User: The target is the putative cysteine protease YraA: MPKRIMILATDGFEQSELEKPKANLESAGFETVVVSMEDGSITGWDENDWGSDVNVDLTLDEAEAQEFDALLLPGGQINPDILRMQDKAVQLVRDFNDQGKPIAAICHAPWMLVEADIVKGRTVTSWPSLRKDLANAGGNVVDQEVAQDGNLITSRNPDDIPAFSEALIEAVEKVEIPELA

The starting minibinder is: QEEEEEEEEELDELIAYYFQQMMYYYAQADNSDGEDREEYREIAFQYFEEAREHKRRKRRRRRQ

Backbone model:
């Protein structure tokens, strides 16, 4: 059975930071599941204008971390700013972390890690404007293409997507499949 | 059928309008602080909910 990756996002997500890693994960043989607050679709942001809709596969009310092998959090400034106000979204992040599963967050998505209170003492990166937020939450903030600290994988912007995707794919490949474990 | 297509196009235009208003006020909040920032954020999030409501209307029409 293919490993399953939760992609948690809402409207205002950065188009490339959802679609490109999603395609990369699928090319690696993984199943991706887009999770959002409501069924239907979510609309991305593509630089200076809105981009394309992405269909929602599962709602937050239906989603449980135990049914997935990893979590992908695309950026876009509005997207994680809305999601961090959703108790279930924040609890999902905590649940993935508690289970030791890979969590990959890019751009502004590390706001979700701050809200989940899981960055203390950990090496992380983000979009520049979030770096003080991460530091105030106790993170060891770096300016790197990819920062990996245990199960946390963080990156800064769309230029980092290839390295970001590669790090996530490698982490997911190491996750034990329950039926084999 | 032609009337249904015009209504869906109108909904798409409203969704686009509300999304643009949301982005505008969200950017105004980024350029503000204190109570002005909070007010702009609240306005932006109200437009977000309007866009979501019109997406819900669009879904309901497709099911009918």
């Amino acid at each position: 059975m293919p490993k399953r990756i939760m992609i948690l996002a809402t409207d205002g997500f950065e188009q490339s930071e959802l679609e490109k890693p999603k395609a990369n994960l699928e090319s690696a043989g993984f199943e991706t599941v887009v999770v959002s607050m409501e069924d239907g679709s979510i609309t991305g942001w593509d630089e200076n204008d809105w981009g394309s809709d992405v269909n929602v596969d599962l709602t937050l009310d239906e989603a449980e971390a135990q049914e997935f092998d990893a979590l992908l959090l695309p950026g876009g400034q509005i997207n994680p700013d809305i999601l961090r106000m959703q108790d279930k979204a924040v609890q999902l992040v905590r649940d993935f972390n508690d289970q030791g599963k890979p969590i990959a967050a890019i751009c502004h998505a590390p706001w979700m890690l701050v809200e989940a209170d899981i960055v203390k003492g950990r090496t992380v990166t983000s979009w520049p404007s979030l770096r003080k937020d991460l530091a105030n939450a106790g993170g060891n903030v770096v300016d790197q293409e990819v920062a990996q600290d245990g199960n946390l994988i963080t990156s800064r912007n769309p230029d980092d997507i290839p390295a970001f995707s590669e790090a996530l794919i490698e982490a997911v490949e190491k996750v034990e499949i329950p039926e084999l474990a | 059928q032609e009337e249904e297509e015009e209504e869906e196009e109108e909904l798409d235009e409203l969704i686009a309008y509300y999304f643009q208003q949301m982005m505008y006020y969200y950017a105004q909040a980024d350029n503000s602080d204190g109570e002005d920032r909070e007010e702009y954020r609240e306005i932006a999030f109200q437009y977000f909910e309007e866009a979501r409501e019109h997406k819900r209307r669009k879904r309901r029409r497709r099911r009918q």

Expert: Every structure and binding outcome here comes from computation, not experiment.

User: Relative to the starting design, would M23F+F48V+R52D be expected to raise or lower binding?

Expert: Lower it sharply, most likely. Originally, binder M23 rests on target W45 and I78, and binder F48 on target D11, M37 and I82. Binder R52 forms salt bridges with target D11 and E38 and hydrogen-bonds to the S41 backbone. The variant cannot be placed reliably, but aspartate would plausibly repel those acids, while valine covers less surface than phenylalanine.

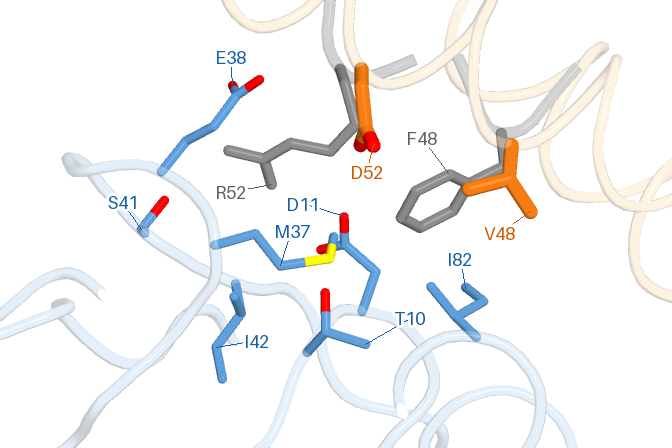
Binder R52D and F48V near target D11, M37, E38 and I82, with old side chains gray, new ones orange and target residues blue. Each close-up shows one of several predicted models, with close polar atoms joined by dashes; only those that persist from model to model count as bonds in the text.

User: Is the F45Y+R52H+R56H variant predicted to enhance binding?

Expert: No, predicted binding falls steeply. Binder F45 normally lies against target I82 and M85, and binder R56 pairs with target E38. No dependable complex emerges. Shorter, mostly neutral histidines may forfeit the arginines' salt bridges, and tyrosine's hydroxyl may suit the hydrophobic patch poorly.

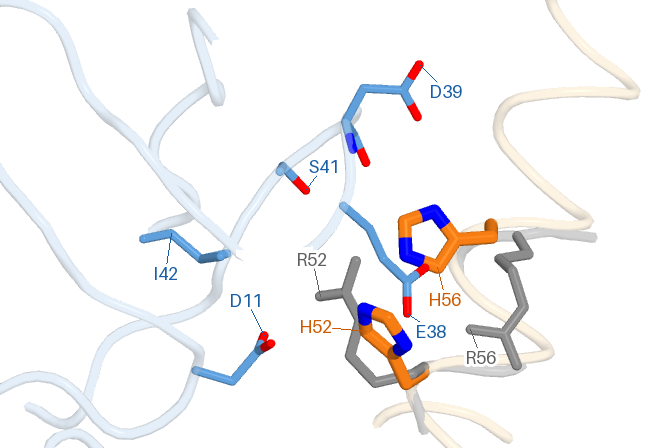
Binder R52H and R56H near target D11 and E38, with the variant overlaid on the earlier pose.

User: Describe how F48L+R52Q binds compared with the starting design.

Expert: It is predicted to bind much more weakly. Binder L48 still reaches target D11 and I82 but loses M37. Binder Q52 only grazes target T10, D11 and M37, without arginine's salt bridges or backbone hydrogen bond. Either loss could contribute.

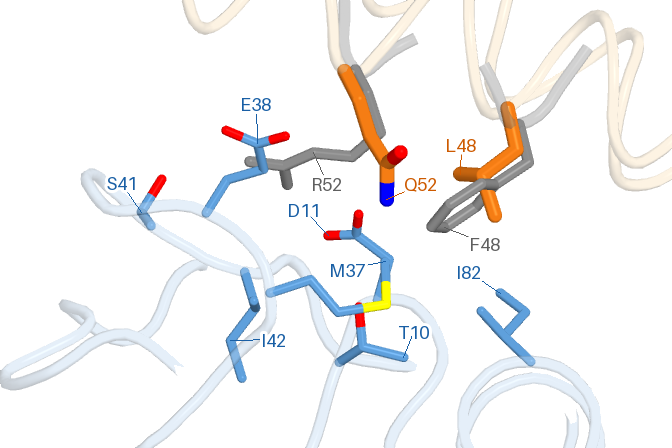
Binder R52Q and F48L beside target D11, M37, E38 and I82.

User: Would F48Y+R52Q be expected to raise or lower binding?

Expert: Lower it considerably, most likely. The variant has no trustworthy placement, so its contacts are unknown. Chemically, it removes a positive charge beside target D11 and E38 and adds a hydroxyl to the ring facing target M37 and I82.

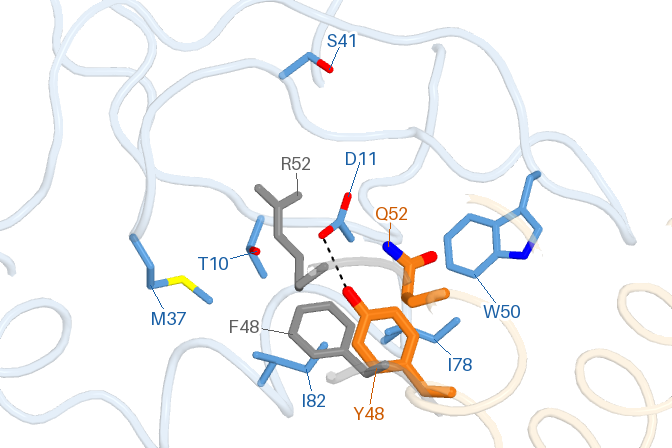
Binder F48Y and R52Q with target T10, D11, M37 and I82.

User: Does F48E+R52Y enhance predicted binding?

Expert: No, it is expected to reduce binding greatly. The bound arrangement is uncertain, but glutamate would put a negative charge near target D11 in place of a hydrophobic ring, and tyrosine cannot reproduce the salt bridges of binder R52.

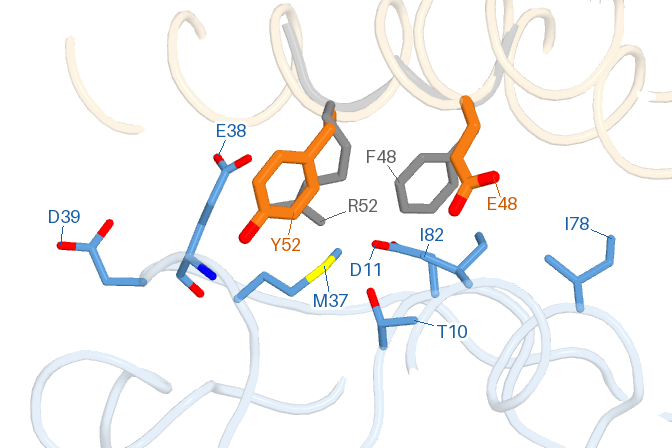
Binder R52Y and F48E, superimposed on the earlier pose, near target D11, M37, E38 and I82.

User: How does A51L+R52Q bind compared with the starting design?

Expert: It is predicted to bind more tightly and becomes the current lead. Binder A51 has no lasting target contact, whereas the longer L51 reaches target D11. Binder Q52 trades arginine's interactions for a hydrogen bond to that same aspartate. Elsewhere, binder M22 gains contact with target D11 as binder F48 loses it, and binder R59 gains a salt bridge to target E38 while leaving G40.

Leucine's added packing may compensate for the lost charge, though neither mutation is tested alone. Arginine at binder position 52 appears dispensable in this setting.

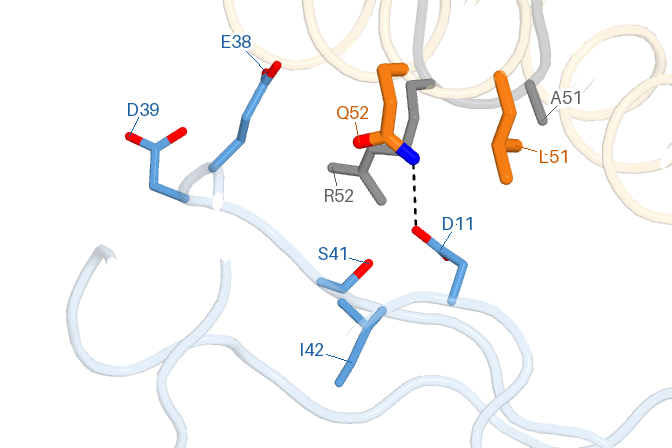
Binder R52Q and A51L beside target D11, E38 and S41.

User: Relative to the current lead, would A16K+Y26A+D30E be expected to raise or lower binding?

Expert: Raise it, most likely, so these mutations join A51L+R52Q in the current lead. Binder K16 touches target W50, as alanine does. Binder Y26 lies against target Q77, I78 and D81, hydrogen-bonding to D81; its replacement A26 keeps I78 and bonds to Q77 through its own backbone. Binder D30 hydrogen-bonds to target Q77, while the longer E30 rests along it and bonds to target H108 and S129.

Binder F45 also gains target D81, and binder R63 loses a salt bridge to target D39. Glutamate's extra reach may help, but the mutations cannot be credited separately.

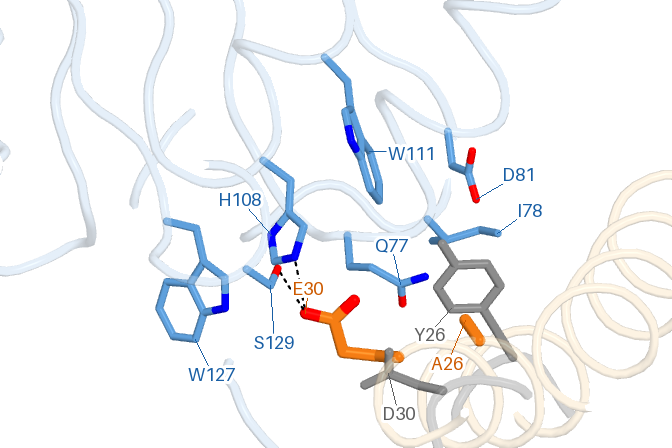
Binder Y26A and D30E among target Q77, I78, D81, H108 and S129.

User: Is F19T+Q52Y+R59D expected to enhance binding over this lead?

Expert: No, modelled binding drops drastically. In the lead, binder F19 spans target G12, T43, W45 and W50, binder Q52 bonds to target D11, and binder R59 pairs with target E38 and D39. Without a credible complex, the causes are inferred: threonine may underfill the aromatic site, tyrosine may not fit, and aspartate would face like charges.

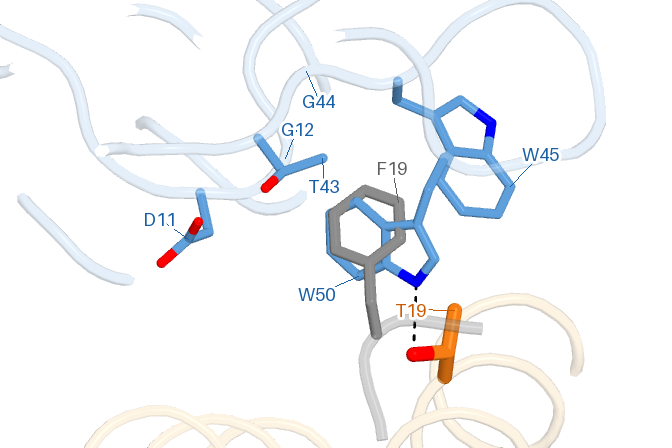
Binder F19T with target G12, T43, W45 and W50.

User: Describe how R41S+A44G+Q52H binds compared with the current lead.

Expert: Far more weakly, by prediction. Binder R41 forms a salt bridge with target D81, despite sitting near the positive target R84; serine scarcely reaches D81. Binder G44 loses alanine's faint contact with target I78 and may loosen the helix. Binder H52 still hydrogen-bonds to target D11 and adds packing there, so suspicion falls more on the other two mutations.

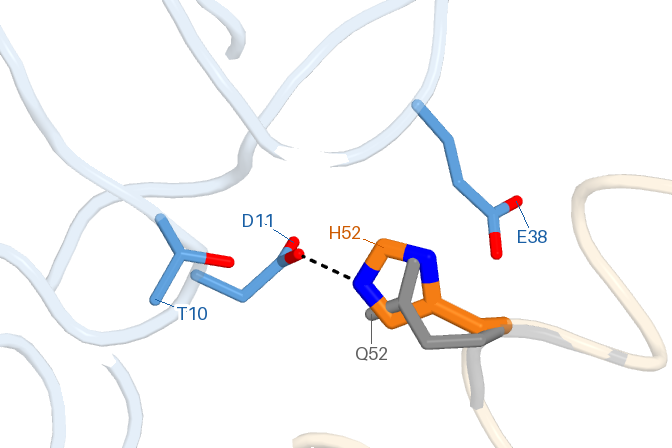
Binder Q52H near target T10, D11 and E38.

User: Would K16P+F19M+F48H be expected to raise or lower binding?

Expert: Lower it substantially, most likely. Binder P16 still meets target W50, but proline tends to disrupt helices. Binder M19 keeps target T43 and W50 while losing G12 and W45. Binder H48 retains target M37 and I82 and adds a hydrogen bond to D11, and binder R63 regains target D39. These polar gains apparently cannot offset poorer packing or helix strain.

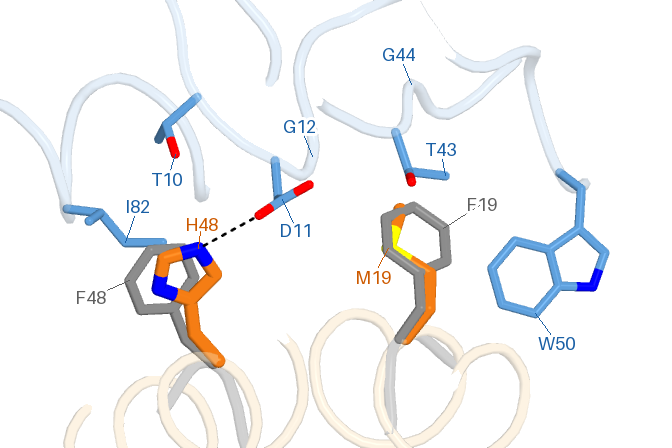
Binder F19M and F48H with target D11, T43, W50 and I82.

User: Does F19L+A26K enhance predicted binding?

Expert: No, computed binding is much weaker, and no convincing bound structure results. Leucine lacks the flat ring that binder F19 presents to target W45 and W50. Lysine at binder position 26 would bring charge next to the hydrophobic target I78. Either could be responsible.

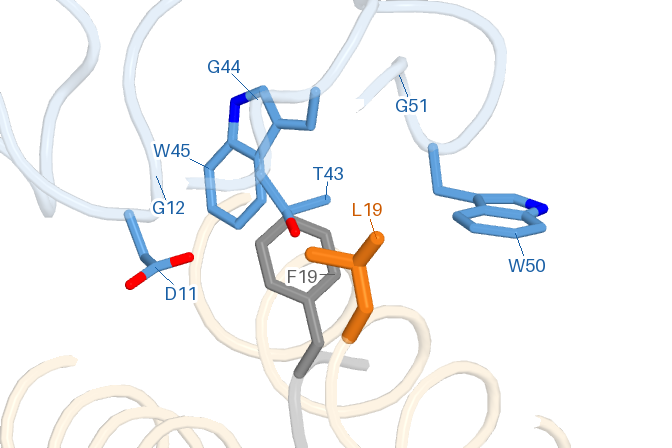
Binder F19L beside target G12, T43, W45 and W50.

User: How does R41Y+F48Y bind compared with the current lead?

Expert: It is predicted to bind more weakly. Binder Y41 exchanges the salt bridge with target D81 for a hydrogen bond to Q77 and packing against I78 and D81. Binder Y48 keeps target M37 and I82, and also touches and hydrogen-bonds to T10. The added contacts do not explain the decline; losing the charge pair or burying hydroxyls may cost more than they return.

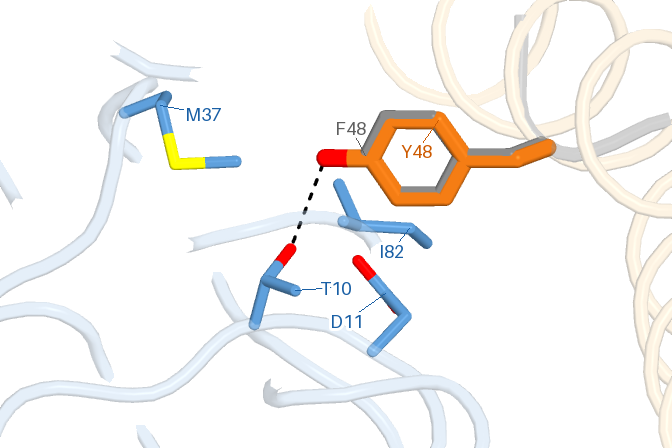
Binder F48Y among target T10, D11, M37 and I82.

User: Would Q20M+M22E+E30Q be expected to raise or lower binding?

Expert: Lower it a great deal, most likely, and the binder sits differently. Binder Q20 only brushes target W45, D49 and W50, whereas M20 lies against target T43 and W50, with a backbone hydrogen bond to W50. However, binder E22 loses methionine's contacts with target D11 and I78, and binder Q30 loses target Q77, H108 and S129. Repulsion between the new glutamate and target D11 could encourage the shift.

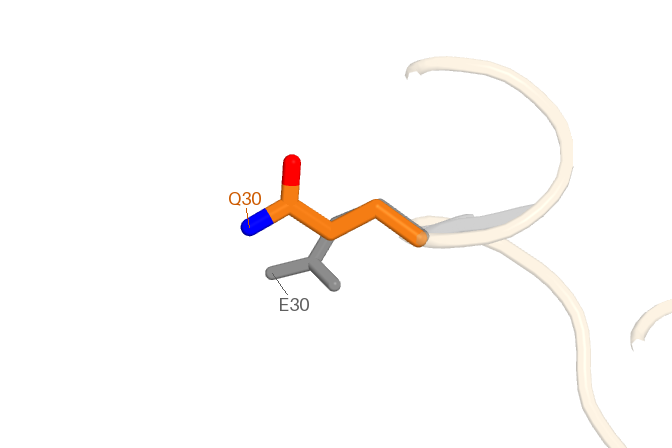
Binder E30Q, with the old binder laid onto the new pose and no target residue near enough to draw.

User: Is I15W+A26L+R41N predicted to enhance binding?

Expert: No, it is expected to weaken binding severely, and its placement is unresolved. In the lead, binder I15 hardly meets target W50, and binder A26 sits against target I78. Larger residues might crowd these sites, although the starting design accommodates tyrosine at 26, so size alone is a doubtful explanation. Asparagine also cannot keep the salt bridge to target D81.

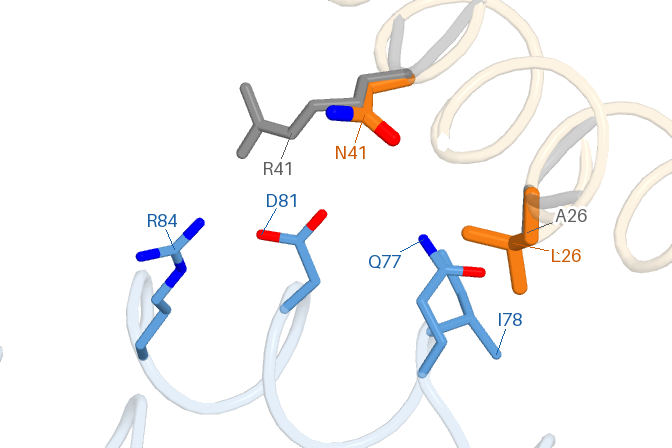
Binder A26L and R41N, overlaid on the earlier pose, near target Q77, I78, D81 and R84.

User: Describe how F19V+R41N+F45L binds compared with the current lead.

Expert: Its modelled binding is far weaker. Binder V19 keeps target T43, W45 and W50 but loses G12, and binder N41 only skims target D81. Binder F45 covers target I78, D81, I82 and M85, while leucine reaches just M85. Binder R63 pairs with target D39 again, but this seems insufficient to make up for the smaller side chains.

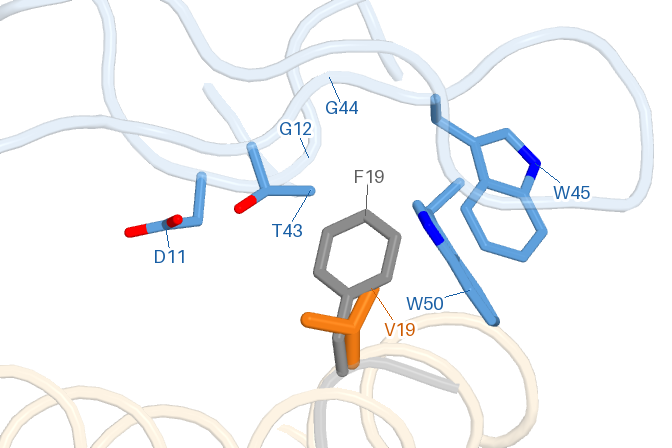
Binder F19V near target G12, T43, W45 and W50.

User: Which design is best overall?

Expert: The one carrying A16K+Y26A+D30E+A51L+R52Q, with a confidently modelled interface and much stronger predicted binding than the start: QEEEEEEEEELDELIKYYFQQMMYYAAQAENSDGEDREEYREIAFQYFEELQEHKRRKRRRRRQ

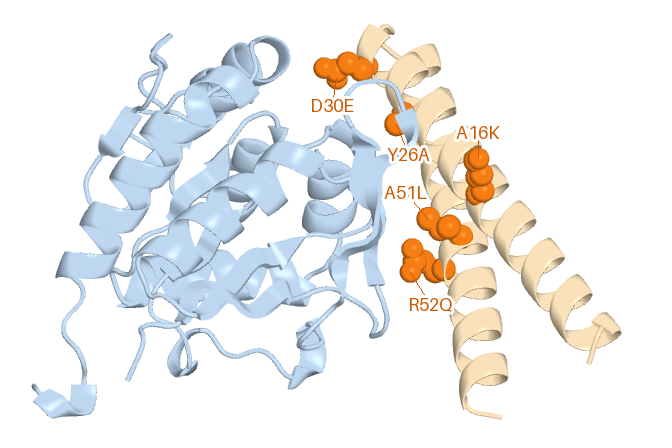
The whole final complex, with the target pale blue, the binder pale orange and side chains that differ from the start as orange spheres.

User: What does this target want from a binder?

Expert: The predictions favor a hydrophobic center built on phenylalanines: binder F19 against target W45 and W50, binder F45 against target I78, I82 and M85, and binder F48 against target M37 and I82. Binder M22, M23 and A26 add nonpolar cover over target I78, and binder K16 lies on target W50.

Around that center, they favor positive side chains facing acids: binder R41 at target D81, binder K55 at target D11, and binder R56 and R59 at the target's E38–D39 loop. Target D11 also accepts packing from binder L51 and a neutral hydrogen bond from binder Q52, while binder E30 has the length to reach target H108 and S129.

They disfavor variants that replace the phenylalanines, remove binder R41, put acids near target D11, E38 or D39, or introduce proline or glycine into the helices. Because every variant combines mutations, these preferences for individual positions remain inferences.